User: The target is the protein with UniProt accession Q56419.

Target sequence: MEGRTLEEVQEEVFKRHGVLVPKKELEDLAKALEEAGLLLTEKVEARLKEEEEKLKRERPMRLAGLSYPEGEREARAFLEAFRASYPGEGEEARVLLMPHLEPSRVPEVYGAALAALEKTPPPERIYLVGVAHRPLKEKAAALPVPFQTPFGPALPDLPALQALDALLPFELFNTPLAFREEHSLELPLFFLKGRFPEARVLPLLVARRSPELGEALKVVLRDFPGLLVLAVDLSHVGPRFGDTPLTRTLAEEARRRDLGFLERLAEGEPEAALAFLGANPTRIDGVEVVASLLPLLRERKGKVLAHRLDLEAPTLSAVGAGTLVL

Starting minibinder: SMEEKIRELAEKLAKLAQELAELAAQGEDPEELEKKMEEFIRVVLELYELTKEMNNPEAEYWLEMTIELVWEFLDAFREGNVEDAVELLMYIAEAAEMLAEALS

The predicted pose of the binder on its target:
């Protein structure tokens, strides 16, 4: 393997996975980096330090005008259009599993989540658990600050967050920068804040399985009852995720895996859901979240409201999204 | 062993990502920068080819994060977002270091 040229490696990977990085893109990037030099590196480091200090006070919107409207009136209309894309009725949720995939790609899946929220009494607080897309210093993290939304700030539940931190064997407030662009919190929060404007939020990220987090949350939820939201996507298939190009057969297999996983969760059998995936080597974004929260999912029965496997044609890849109430 | 090869590629990738992020501090000329970028992509593709050959959950986690970060890096570049691309190189270096450490 040592000594293979870029061309040789690209040819082999292209045959197997259809992945190619054109030489012109490499040349353009190298030119841009050359022009930037040391000043760009120092500028980026200074910017990150400044943004980290800001994140100690609030988390600003990053996706307004991109994934949802910035103005409250337009955001309200957007919310109602998504609800309308799901013609069914929801069910009351004490635990809601919903996606964090780009909302316009899976509108009825988000609509199903809204239908569930319609049946759910307004909670005092929402435990919003997303997936870290940047390295965390620990297995999990929280950011105890207001998250801005078009519907106003989602205020943190500081007492519940402090109680959670006190129960963990690691510092919970450990990686502010990981929240800066974290869409797995921002996208679901838009929908949650729009429906429950008075609820406080515990914004949580999971990187790696943390049984400690699930045990601690079980204790905290007794004293600080609220809605638990698992903001996770499902199957990740295709070359974008290190897999072979998506085929119709692979897409059908991914859909069956997603539904089999969700159905086992809906039967109150989260260990069986995880074991089911262990026999099927798929990348499911939410596995670490589910594996961390087992004490909160056991014996809790519910219903799958929606599922879509969203196809990404340019990359021959797909991402599954679902809505599950427990 | 295959895990040792993955660890060596991860260490190389972390170094290349950091060097690309710190271009002026390295004193690189334009041709050397282009060669480093080509080697960076070659190492990424070699790691990608080996993704299915691990039996180490922590290493699998860091490899998956590394691959996703590389895709984000390429997307940021394609969008003309050079500052974001440099930032992503810093995250790639961190994830690759953690991958190598998981295989040590």
């Amino acid at each position: 393997m040592e000594g293979r040229t870029l061309e040789e490696v690209q040819e082999e990977v292209f045959k197997r996975h259809g992945v190619l990085v054109p030489k012109k893109e490499l040349e353009d990037l190298a030119k841009a980096l050359e022009e930037a030099g040391l000043l760009l590196t120092e500028k980026v480091e200074a910017r990150l330090k400044e943004e980290e200090e800001k994140l100690k006070r609030e988390r600003p919107m990053r996706l307004a005008g991109l994934s949802y409207p910035e103005g409250e009136r337009e955001a309200r209309a957007f919310l109602e259009a998504f609800r309308a894309s799901y013609p069914g009725e929801g069910e009351e949720a004490r635990v809601l599993l919903m996606p964090h995939l780009e909302p316009s790609r899976v509108p009825e899946v988000y609509g199903a989540a809204l239908a569930a929220l319609e049946k759910t009494p307004p909670p005092e607080r929402i435990y919003l658990v997303g997936v870290a897309h940047r390295p965390l210093k620990e297995k999990a993290a929280a950011l105890p600050v207001p998250f801005q939304t078009p519907f106003g700030p989602a205020l943190p539940d500081l007492p519940a967050l402090q109680a959670l931190d006190a129960l963990l064997p690691f510092e919970l407030f450990n990686t502010p920068l990981a929240f800066r662009e974290e869409h797995s919190l921002e996208l679901p929060l838009f929908f949650l804040k729009g429906r429950f404007p008075e609820a406080r939020v515990l914004p949580l990220l999971v990187a790696r399985r943390s049984p400690e987090l699930g045990e601690a949350l079980k204790v905290v939820l007794r004293d600080f009852p609220g809605l638990l939201v698992l903001a996770v996507d499902l199957s990740h298939v295709g070359p974008r995720f290190g897999d072979t190009p998506l085929t119709r057969t692979l897409a059908e297999e991914a859909r069956r895996r997603d539904l089999g996983f969700l159905e086992r969760l809906a039967e109150g059998e989260p260990e069986a859901a995880l074991a089911f995936l262990g026999a099927n080597p798929t990348r499911i974004d939410g596995v670490e979240v589910v594996a961390s929260l087992l004490p909160l999912l056991r014996e809790r029965k519910g219903k799958v409201l929606a599922h879509r496997l969203d196809l990404e044609a340019p990359t021959l890849s797909a991402v599954g999204a679902g809505t599950l109430v427990l | 062993s295959m895990e040792e090869k993955i660890r060596e590629l991860a260490e190389k990738l972390a170094k290349l990502a950091q060097e690309l992020a710190e271009l002026a501090a390295q004193g690189e000329d334009p041709e050397e920068l282009e060669k480093k970028m080509e080697e960076f992509i070659r190492v990424v593709l070699e790691l990608y080819e080996l993704t299915k050959e691990m039996n180490n959950p922590e290493a699998e986690y860091w490899l998956e994060m590394t691959i996703e970060l590389v895709w984000e890096f390429l997307d940021a570049f394609r969008e003309g977002n050079v500052e974001d691309a440099v930032e992503l190189l810093m995250y790639i270096a961190e994830a690759a270091e953690m991958l190598a450490e998981a295989l040590s």

Expert: All structures and binding effects here are computed, not measured.

User: What comes of glutamate in place of Lys36, leucine in place of Met37 and valine in place of Ile41, in binder helix 2?

Expert: They give a predicted gain and become the running best. Leu37 keeps methionine's contact with target Leu29 and adds Ala30. Val41 still meets target Val21 and Leu26 and adds Leu6, while position 36 makes no steady contact either way. This nonpolar patch may fit better, but no single swap can take the credit.

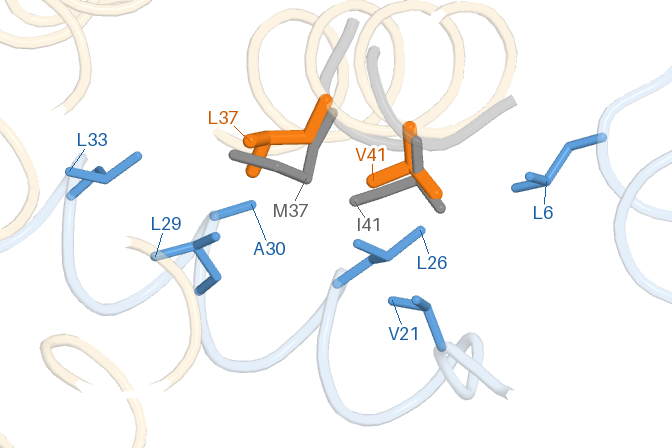
Leucine in place of Met37 and valine in place of Ile41 near target Leu6, Leu26 and Leu29, with old side chains gray, new ones orange and target residues blue. Throughout, dashed lines are the polar contacts of just the one model drawn; the discussion ignores those that don't recur across predictions.

User: And arginine in place of Lys52, in a binder loop?

Expert: Predicted binding is about unchanged, so lysine stays. Both positive side chains pair with target Asp243. Arginine also hydrogen-bonds to the backbone of target Pro281, but approaches the positive Arg283, which may offset that.

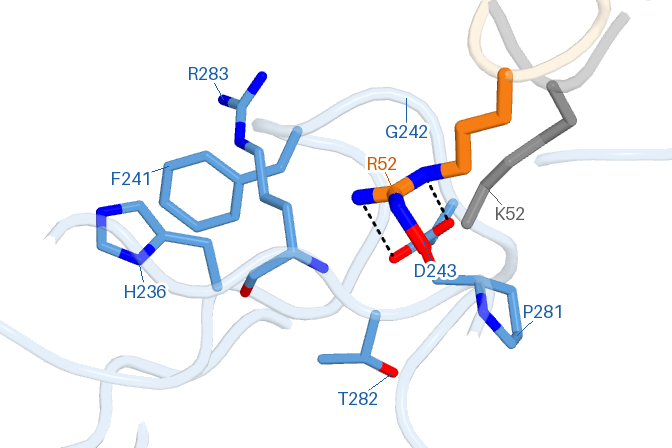
Arginine in place of Lys52, near target Asp243, Pro281 and Arg283.

User: What about lysine in place of Glu34, in binder helix 2?

Expert: The calculation disfavors it, and it is dropped. Repulsion from target Glu27 becomes a salt bridge, but lysine lies near the target's positive Lys23. Binder Val41 also loses contact with target Leu6 and Leu26, a possible further cost.

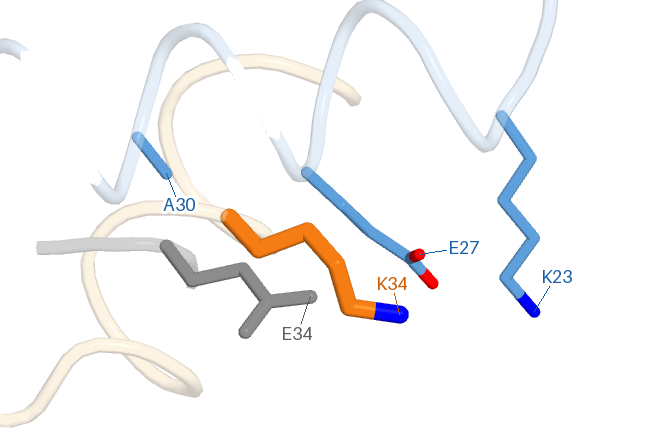
Lysine in place of Glu34, near target Lys23 and Glu27.

User: Serine in place of Ala25, in a binder loop?

Expert: The calculation is indifferent, and the running best stands. Alanine only grazes the target, whereas serine hydrogen-bonds with target Thr41 and the Leu39 backbone. Losses elsewhere, including binder Lys52's salt bridge, may cancel the benefit.

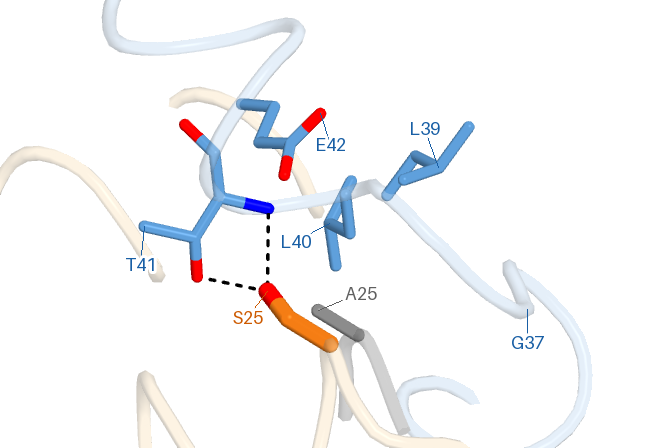
Serine in place of Ala25, beside target Leu39 and Thr41.

User: Lysine in place of Glu79, in binder helix 3?

Expert: This step is computed as neutral and is not kept. Neither residue steadily touches the target, which may explain the tolerance, although binder Asp75 loses its salt bridge to target Arg240.

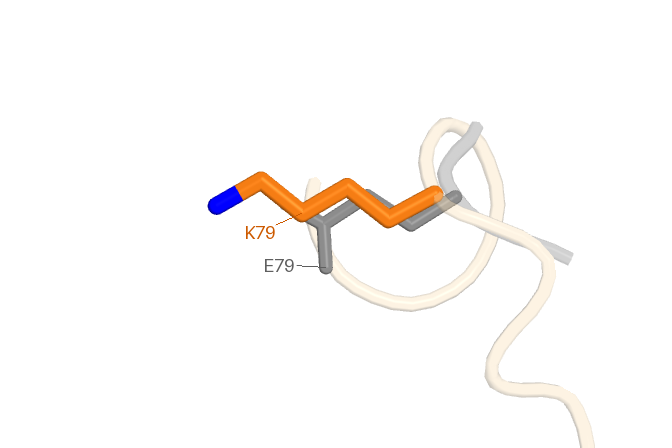
Lysine in place of Glu79, with no target residue close enough to draw.

User: How about aspartate in place of Gln26, in a binder loop, with isoleucine in place of Val41?

Expert: Predicted binding holds level, so neither is adopted. Position 26 stays off the interface, and isoleucine meets target Leu6, Val21 and Leu26 just as valine does. Either branched side chain seems to suit that patch.

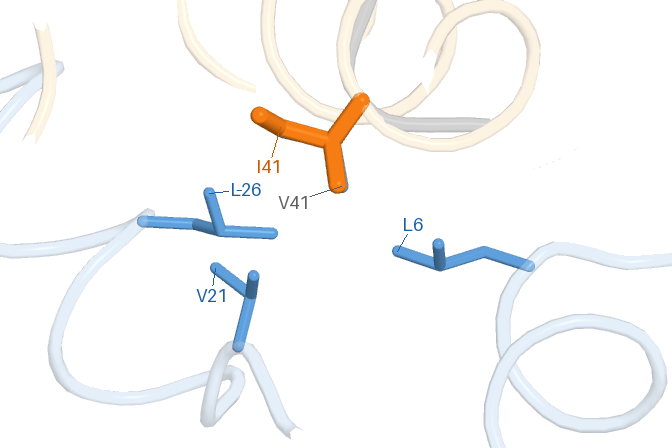
Isoleucine in place of Val41, among target Leu6, Val21 and Leu26.

User: And glycine in place of Ala25 in the binder loop?

Expert: A slight predicted gain makes this the running best. Alanine's glancing contact gives way to a backbone hydrogen bond with target Leu39, and binder Thr51 bonds to the backbone of target Gly242. Serine makes these bonds too without a gain, so glycine's backbone freedom may be the difference.

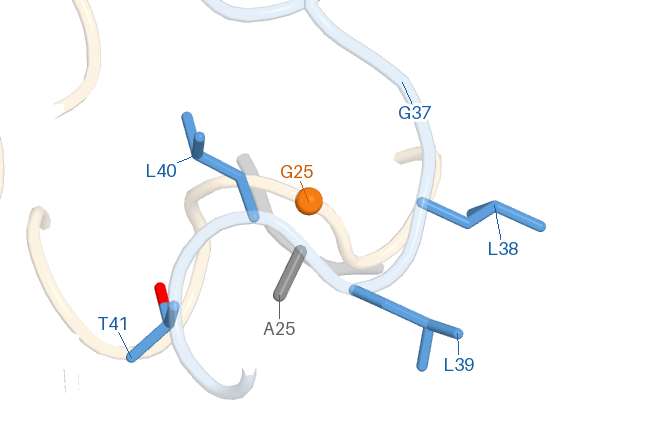
Glycine in place of Ala25, beside target Leu38, Leu39 and Thr41.

User: Methionine in place of Leu88, in binder helix 4?

Expert: The prediction hardly moves, and leucine stays. Flexible methionine rests against target Arg134, which leucine only brushes, but binder Glu38 loses its salt bridge to target Lys23, perhaps an even trade.

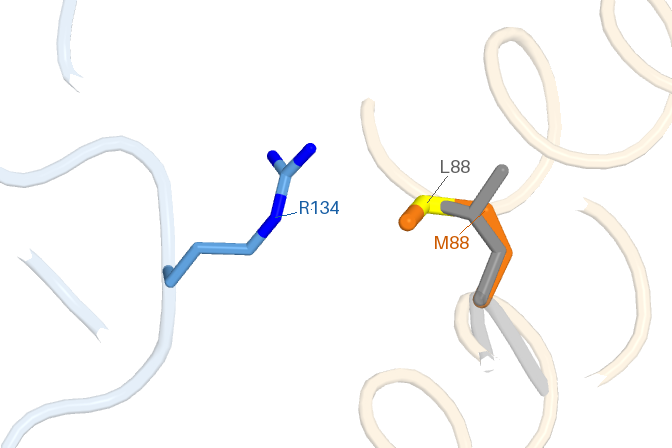
Methionine in place of Leu88, beside target Arg134.

User: What of isoleucine in place of Leu33, in binder helix 2, with arginine in place of Lys52?

Expert: The pair is neither favored nor disfavored, and is set aside. Isoleucine extends contact from target Ala30 to target Leu33 and Glu34. Arginine keeps the bridge to target Asp243 and presses against the like-charged Arg283. Binder Glu49 loses its bridge to target Arg16, possibly offsetting the extra packing.

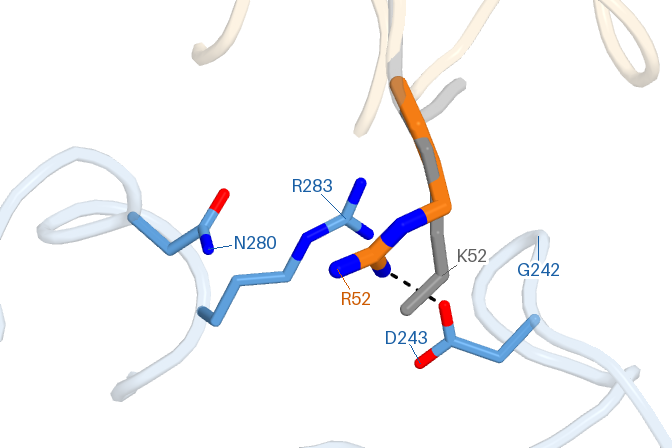
Arginine in place of Lys52, near target Asp243 and Arg283.

User: Arginine in place of Asp75 and tryptophan in place of Glu83, in binder helices 3 and 4?

Expert: Together they are predicted to weaken binding, so both are discarded. Aspartate lightly touches target Arg240, while arginine finds no steady partner. Tryptophan keeps contact with target Leu40 and Val44 and adds Lys43, but forfeits the salt bridge to Arg47. Removing acids near target arginines plausibly hurts, though neither swap is isolated.

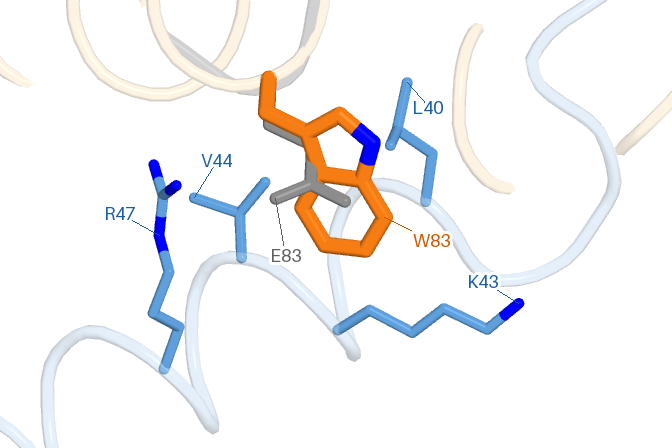
Tryptophan in place of Glu83, near target Lys43, Val44 and Arg47.

User: Isoleucine in place of Leu33, now with glutamine in place of Glu64 in binder helix 3?

Expert: No real change is predicted, and the running best remains. Isoleucine keeps target Ala30 and adds target Glu34. Uncharged glutamine exchanges the salt bridge with target Arg283 for a hydrogen bond to the Phe241 backbone, which may compensate.

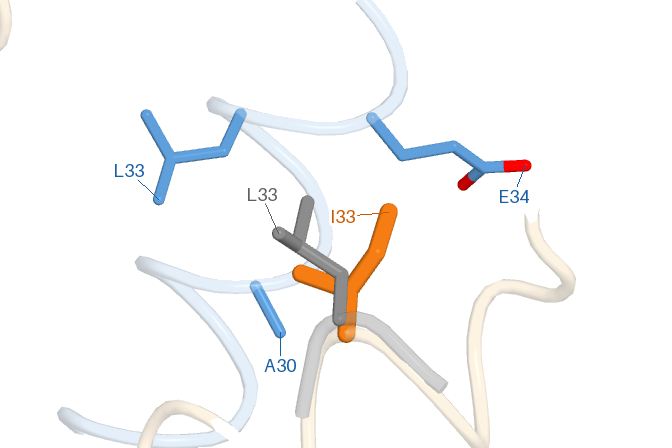
Isoleucine in place of binder Leu33, near target Ala30, Leu33 and Glu34.

User: What about lysine in place of Glu34 with phenylalanine in place of Val44, both in binder helix 2?

Expert: This step is favored by the calculation and becomes the running best. Lysine again turns repulsion from target Glu27 into a salt bridge, this time without crowding target Lys23. Neither residue at position 44 steadily contacts the target. Since lysine alone is disfavored in an earlier design, phenylalanine may help by adjusting the binder's internal packing, but the contacts do not settle this.

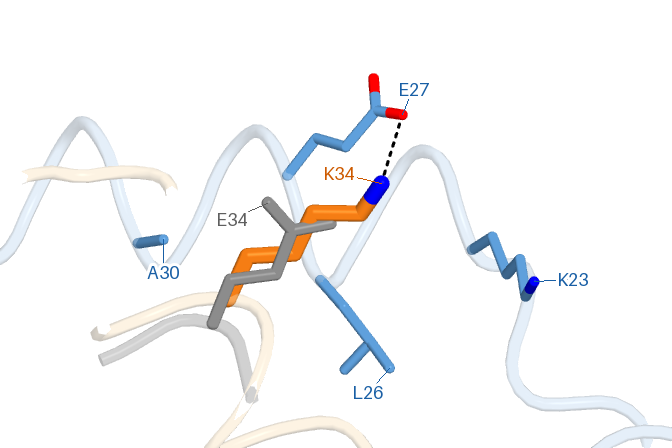
Lysine in place of Glu34, near target Lys23, Leu26 and Glu27.

User: And tyrosine in place of Ala21 in binder helix 1, asparagine in place of Ala24 in the following loop, and glutamine in place of Phe77 in helix 3?

Expert: They come out about even in the calculation, and none is kept. Tyrosine retains the backbone bond to target Thr41 and adds a hydrogen bond to Glu45. Asparagine bonds to target Thr41, which alanine only skims. Glutamine keeps target Leu29 but loses the ring's contacts with Asp28 and Ala32, so lost packing may balance the new bonds.

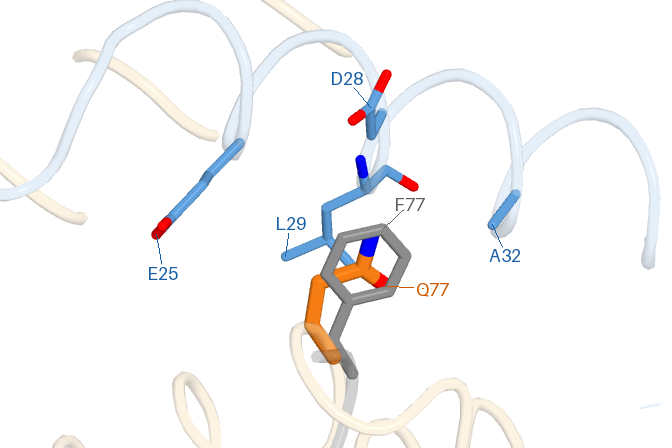
Glutamine in place of Phe77, near target Asp28, Leu29 and Ala32.

User: Glutamine in place of Trp62, in binder helix 3?

Expert: That brings a large predicted loss, so tryptophan stays. Its broad ring lies against target Pro135 and Arg208, whereas with the smaller, polar glutamine the binder cannot be placed reliably. The ring probably acts as an anchor.

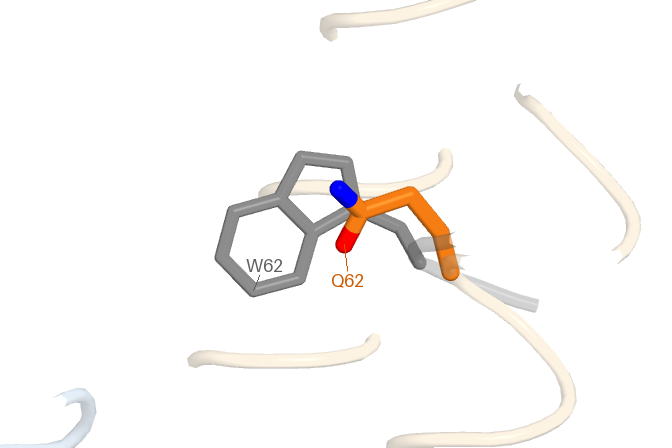
Glutamine in place of Trp62, with the old binder laid onto the new pose and no target residue close enough to draw.

User: Which design is best overall?

Expert: The one carrying Gly25, Lys34, Glu36, Leu37, Val41 and Phe44. It shows a large predicted gain over the start, with a confidently modelled interface.

Final sequence: SMEEKIRELAEKLAKLAQELAELAGQGEDPEELKKELEEFVRVFLELYELTKEMNNPEAEYWLEMTIELVWEFLDAFREGNVEDAVELLMYIAEAAEMLAEALS

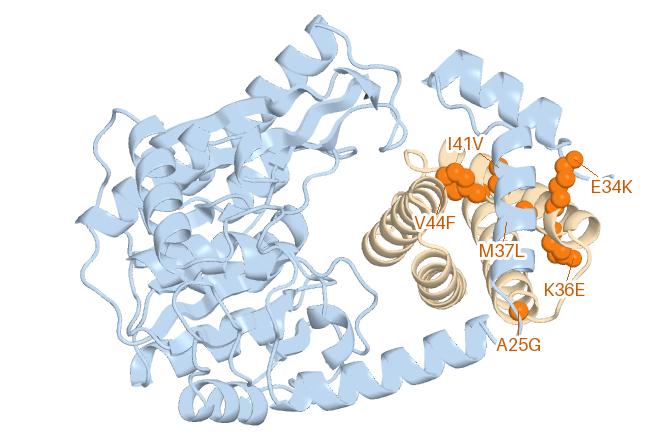
The whole final complex, with the target pale blue, the binder pale orange and side chains that differ from the start as orange spheres.

User: What does this target want from a binder?

Expert: The predictions favor a large aromatic at binder position 62, against target Pro135 and Arg208, and aliphatic side chains at 37 and 41, against the patch around target Leu26 and Leu29. Binder Tyr48 and Trp71 also supply packing and hydrogen bonds, though no step tests them.

Around these, the modelled interface pairs opposite charges: binder Asp75 and Glu83 face target Arg240 and Arg47, and binder Lys52 faces target Asp243. Glycine is slightly favored at binder position 25, and lysine at 34 is favored alongside phenylalanine at 44.

The predictions argue against glutamine at 62, lysine at 34 alone, and replacing the acids at 75 and 83 together with arginine and tryptophan. Extra contacts at one position often bring no predicted gain when others are lost elsewhere.